Designing a nanobody against a Hydrogenophilus DUF2249 protein

The target is a DUF2249 domain-containing protein from Hydrogenophilus, with the sequence: MSDPAVAHDKPWAEPPPGFTEVGCVTIDARTWLPPEPFNRTIETLETLHPDQWIRLLLYRHPLPLFDALDEWGWRYSCHDHGDGTVEIHIWKPLP

The starting nanobody, numbered sequentially along its chain, is: QVQLAESGGGLVQAGGSLRLSCAASGRNYFGISQGWFRQAPGKERDFVAGIDLFFGDKYYADSVKGRFTITRDNYKNTLYLQMDSLKPEDTAVYYCKGDIYDRDTRKPEEVWGQGTLVTVSS

Every structure and outcome here is a computational prediction, and nothing has been measured at the bench.

The first candidate, F54Y, ranks far lower than the starting design. The binder's Phe54, in CDR2, lies against the target's Pro37, Phe38, Leu58, Pro62 and Leu65. Tyrosine keeps these contacts and adds a hydrogen bond to the target's Thr41. The new bond probably does not repay the cost of burying a hydroxyl among such nonpolar neighbors.

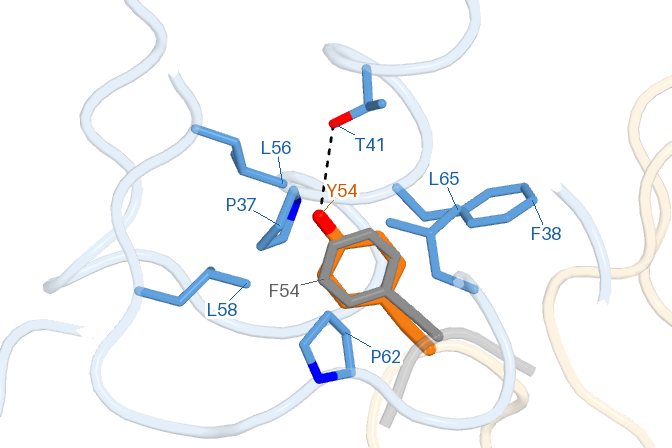
F54Y beside the target's Pro37, Phe38, Thr41 and Leu65, with the old side chain gray, the new one orange and target residues blue. Only one of the repeated predictions is pictured each time, with dashes for its possible hydrogen bonds; a bond that most other predictions lack is treated as absent in the text.

L53M ranks about level with the starting design. Leucine at this CDR2 position only grazes the target's Pro64 and Leu65, and methionine does much the same, also brushing Phe38. The binder's Phe55 picks up the target's His61, to no evident benefit, and the edit is not kept.

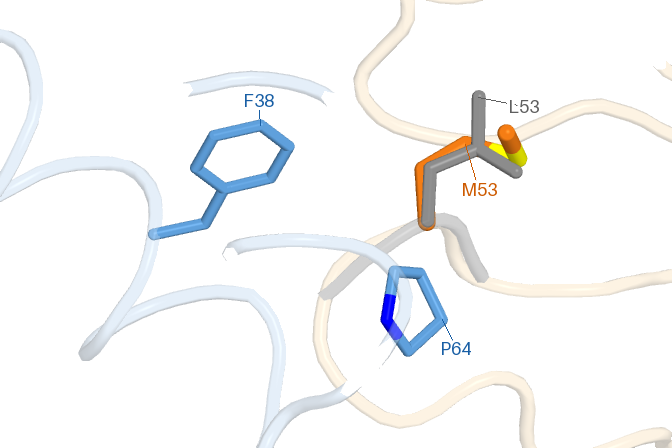
L53M with the target's Phe38 and Pro64.

With F54L+R106N, the design ranks far lower and has no reliably predicted pose. The binder's Arg106, in CDR3, had only skimmed the target's Glu46, whereas Phe54 was well surrounded. Losing the ring is the likelier cause, since leucine is smaller and differently shaped, but the edits are not tested separately.

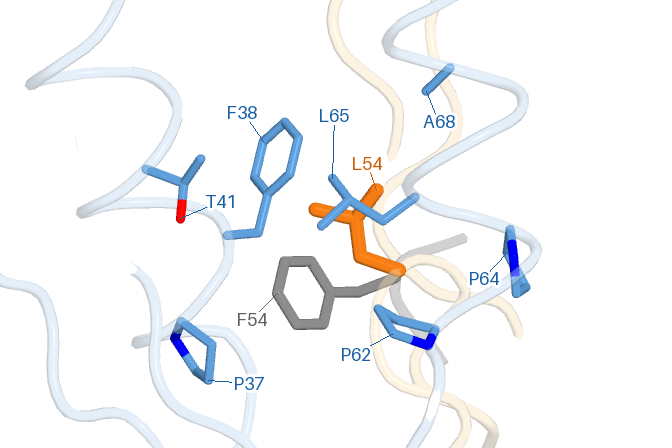
F54L among the target's Pro37, Phe38, Pro62 and Leu65.

F55Y ranks higher and becomes the best design so far. Phenylalanine at this CDR2 position rests on the target's Leu58, Arg60 and Pro62, and tyrosine extends the contact to Pro34 and His61, although the binder's Phe30 slips off the target's Phe38. This patch includes loops and polar side chains, so it may accommodate a hydroxyl more easily than the site around the binder's Phe54.

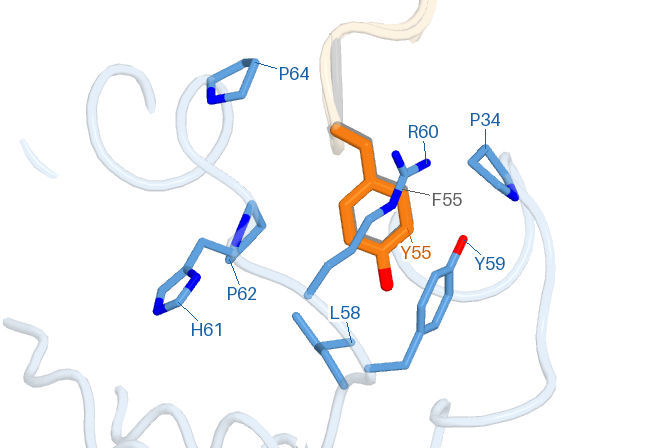
F55Y with the target's Pro34, Leu58, Arg60, His61 and Pro62.

The candidate carrying Y101R falls far below the best design so far. The binder's Tyr101, in CDR3, lies on Ile42 and Glu46 of a target helix. Arginine keeps Ile42 and hydrogen-bonds to the target's Asn39, but leaves Glu46, and the salt bridge from the binder's Arg103 to that glutamate disappears. The ring may help hold CDR3 in place in a way that a flexible, charged chain cannot.

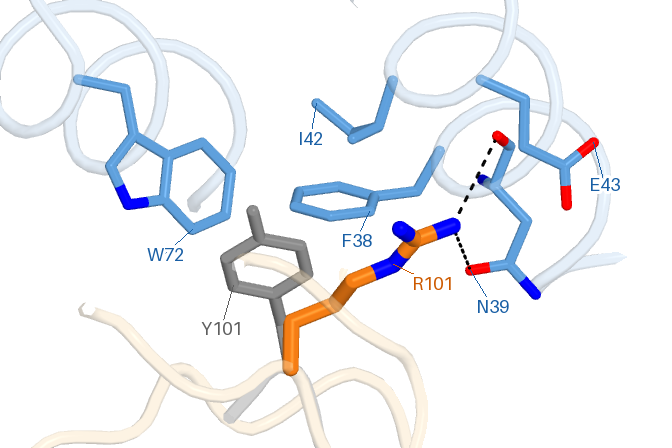
Y101R near the target's Asn39, Ile42 and Glu43, with the old binder superimposed on the new pose.

L53N+P108F ranks higher, and both edits are carried forward. The binder's Asn53 is as marginal to the interface as the leucine was. In CDR3, Pro108 had no persistent contact, while Phe108 lies across the target's Asn39, Ile42 and Glu43. The binder's Ile32 also gains the target's Ile42, and framework Asn74 lets go of the target's Asp67. Covering more of the helix with a ring is a plausible source of the gain, though neither edit is tried alone.

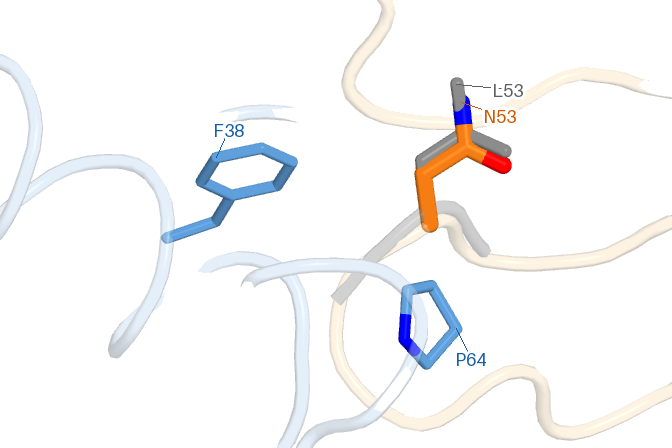
L53N with the target's Phe38 and Pro64.

F30W ranks higher than that design and replaces it. In CDR1, Phe30 was touching the target's Ile42 and Trp72. Tryptophan retains them, reaches Phe38, Leu45, Ala68 and Leu69, and hydrogen-bonds to Glu46, against which the binder's Arg103 now also packs. The indole seems well matched to this site, with a broad face for the hydrophobic surface between helices and an NH for the neighboring carboxylate.

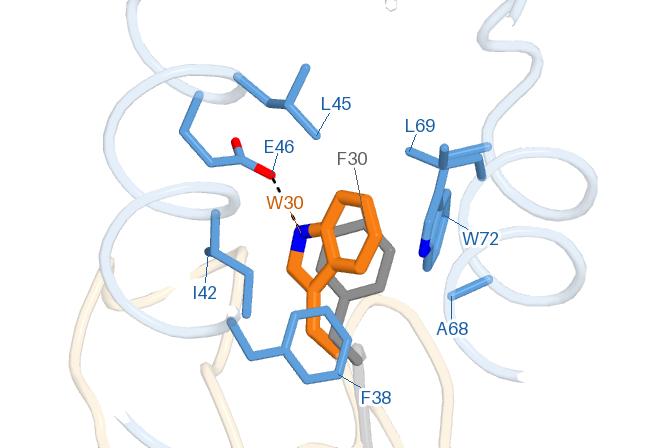
F30W amid the target's Phe38, Ile42, Leu45, Glu46, Ala68, Leu69 and Trp72.

Reversing an earlier edit with Y55F leaves the rank essentially unchanged. The binder's Tyr55 by now touches the target's Pro34, Leu58, Tyr59, Arg60, His61 and Pro62. Phenylalanine gives up Pro34 and Tyr59, and the binder's Asp52 also loses Pro34. Tyr55 stays, but its hydroxyl appears to matter little in this background.

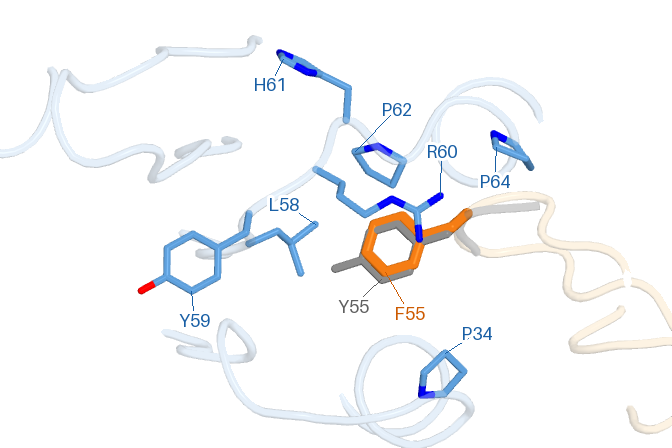
Y55F beside the target's Pro34 and the stretch from Leu58 to Pro62.

Y29I ranks lower. The binder's Tyr29, in CDR1, makes only glancing contact with the target's Trp72, and with isoleucine there a backbone hydrogen bond forms to that residue. These contacts do not account for the drop.

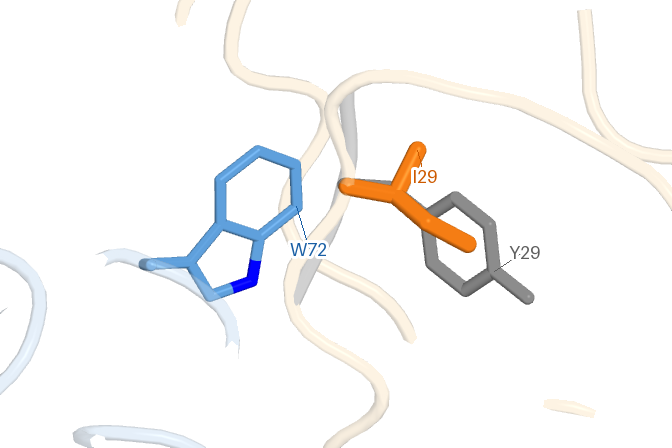
Y29I next to the target's Trp72.

The pair D52M+N53I ranks far lower. In CDR2, Asp52 was seated against the target's Pro34, but methionine only brushes Pro34 and Pro35. The binder's Ile53 comes to rest on the target's Phe38, while Tyr55 loses the target's Tyr59. Replacing two small polar residues with hydrophobic ones may distort the loop, though the fault cannot be assigned to either.

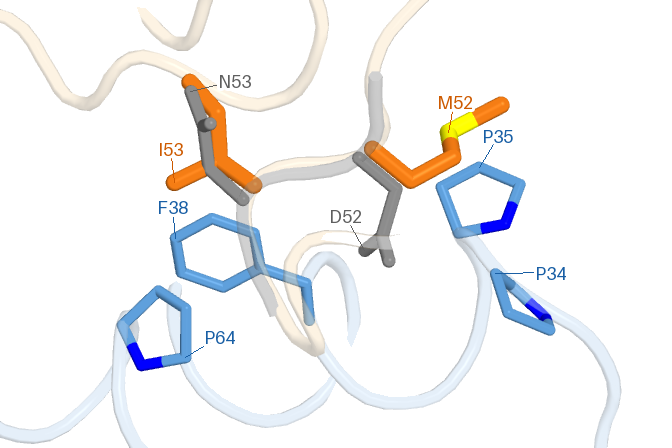
D52M+N53I with the target's Pro34, Pro35, Phe38 and Pro64.

Y55K drops far down the ranking, and no dependable pose emerges. Lysine has no flat face to replace the tyrosine's contacts with the target's Pro34 and Leu58 through Pro62. It would also bring a positive charge near the target's Arg60, which may be unfavorable.

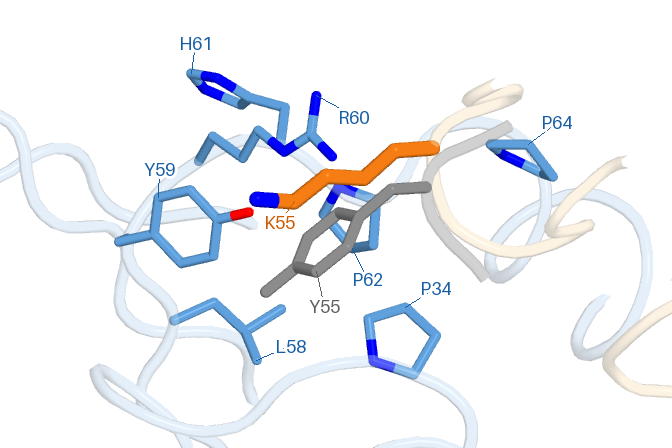
Y55K superimposed on the earlier design's pose, near the target's Pro34, Arg60 and Pro62.

I32F+Y55S likewise ranks far lower, with the binder's placement left uncertain. Ile32, in CDR1, had fitted against the target's Phe38 and Ile42, where phenylalanine could be too bulky. Serine is too small to span the target loop that the binder's Tyr55 covers. Either edit could be responsible, or both.

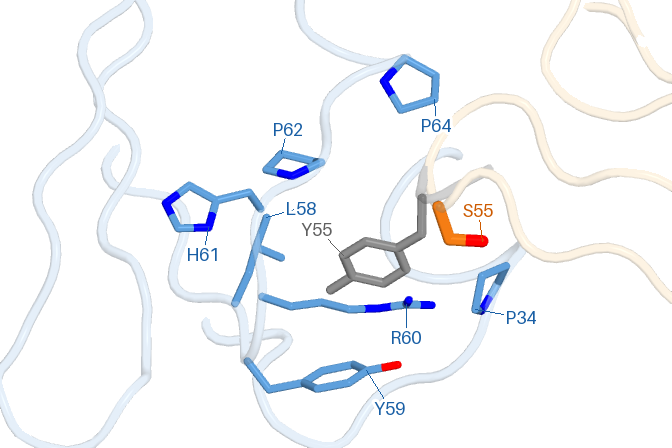
Y55S superimposed on the earlier design's pose, near the target's Leu58, Arg60 and Pro62.

I32P ranks far below the best design so far. Proline keeps the target's Phe38 but trades Ile42 for Pro35. Nearby, the binder's Trp30 loses the target's Leu45 and its hydrogen bond to Glu46. Proline restricts the backbone and may reshape CDR1, and renewed contact between the binder's Asn74 and the target's Asp67 does not compensate.

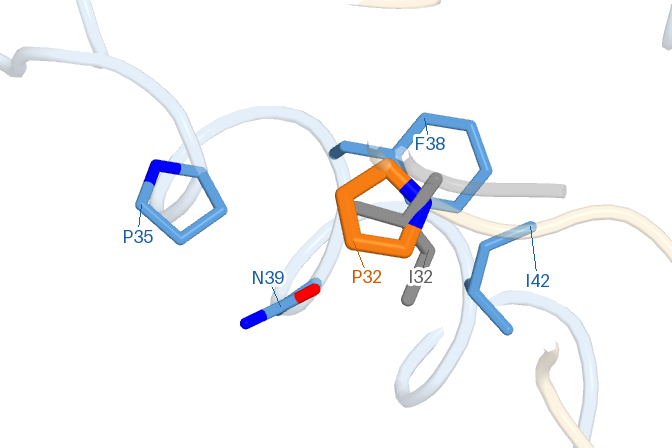
I32P with the target's Pro35, Phe38, Asn39 and Ile42.

For Y55V+F108L, the rank is far lower. Of the target residues beneath the binder's Tyr55, valine reaches only Arg60 and Pro62. Phe108 had been resting on the target's Asn39 and Glu43, and leucine holds only Asn39. The binder's Trp30, Ile32 and Asp52 also shed contacts, while Asn53 and Asn74 gain hydrogen bonds. Reduced packing probably explains the loss, but the two rings are removed together and their shares are unknown.

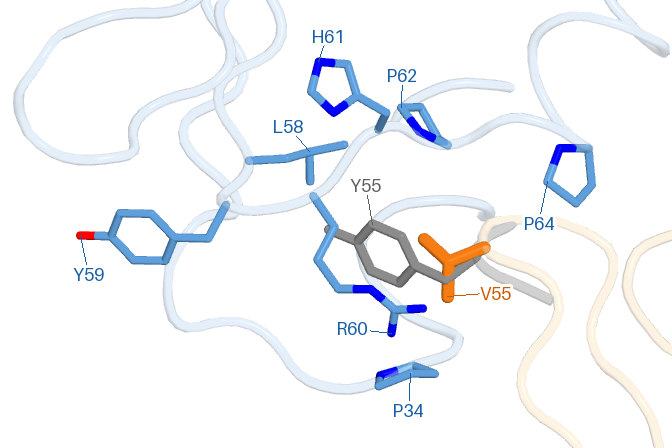
Y55V with the target's Pro34, Leu58, Arg60 and Pro62.

N53R makes no appreciable difference to the rank and is not adopted. Like asparagine, arginine merely skims the target's Phe38, Pro64 and Leu65. Together with the result for methionine, this suggests that the position accepts quite different side chains because they contribute little to the interface.

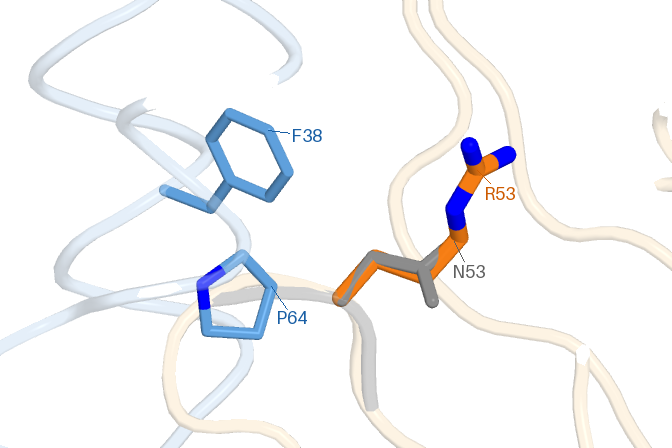
N53R beside the target's Phe38 and Pro64.

Y55R ranks far lower and yields no trustworthy pose. Although arginine has a planar tip, it apparently cannot stand in for the aromatic ring on the target loop around Pro62. As with lysine, repulsion from the target's Arg60 may contribute.

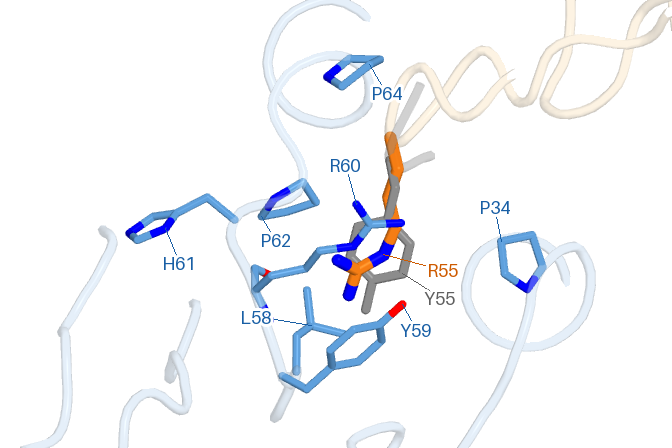
Y55R superimposed on the earlier design's pose, near the target's Arg60, His61 and Pro62.

R103F comes out lower. The binder's Arg103 lies against the target's Glu46 and Trp72 and forms a salt bridge with the glutamate. Phenylalanine preserves the packing but cannot pair with the charge, and the binder's Trp30 loses its hydrogen bond to Glu46 too. Leaving the carboxylate without these partners probably outweighs a regained contact between the binder's Phe108 and the target's Ile42.

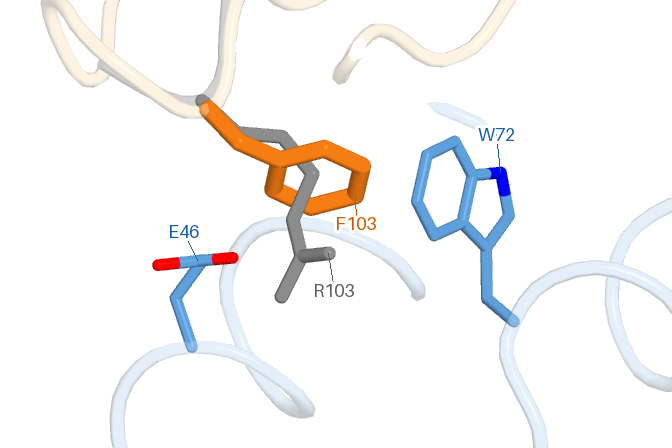
R103F with the target's Glu46 and Trp72.

Y29F ranks far lower. Either ring makes only slight contact with the target's Trp72, so the direct contacts offer no explanation. However, the binder's Trp30 loses the target's Ala68 and its bond to Glu46, and Ile32 loses the target's Ile42. Since isoleucine also ranks lower here, Tyr29 may help support the shape of CDR1.

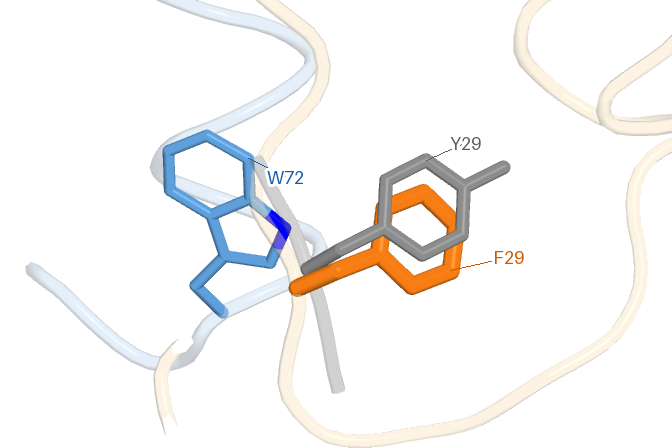
Y29F next to the target's Trp72.

The best design overall carries F30W+L53N+F55Y+P108F. It ranks far higher than the start, and its interface is predicted with confidence. Its sequence is: QVQLAESGGGLVQAGGSLRLSCAASGRNYWGISQGWFRQAPGKERDFVAGIDNFYGDKYYADSVKGRFTITRDNYKNTLYLQMDSLKPEDTAVYYCKGDIYDRDTRKFEEVWGQGTLVTVSS

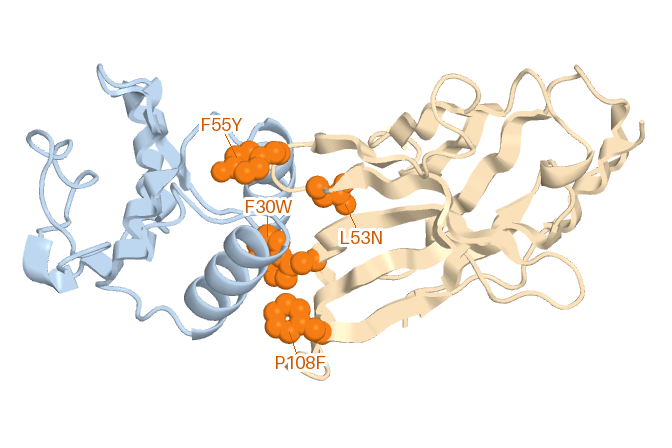
The whole final complex, with the target pale blue, the binder pale orange and side chains that differ from the start as orange spheres.

Against this target, the predictions favor a binder that covers a largely hydrophobic surface with aromatic side chains. Position 30 does best with tryptophan, filling the site around the target's Ile42, Leu45 and Trp72 and bonding to Glu46, with Ile32 alongside on the target's Phe38 and Ile42. Position 54 favors phenylalanine, without a hydroxyl, and position 55 takes tyrosine or phenylalanine on the target loop from Tyr59 to Pro62. The binder's Tyr101, probably helped by Phe108, covers the helix bearing Ile42. Charge complements this packing, with the binder's Arg103 paired to the target's Glu46 and, though never varied, its Asp57 paired to the target's Arg60.

The predictions disfavor positive charges at binder positions 55 and 101, proline at 32 and a nonpolar ring in place of Arg103. They also favor keeping Tyr29 despite its slight contact, and more tentatively Asp52, while position 53 allows some freedom. An added hydrogen bond is not enough to improve the rank when it comes with a buried polar group or disturbed packing.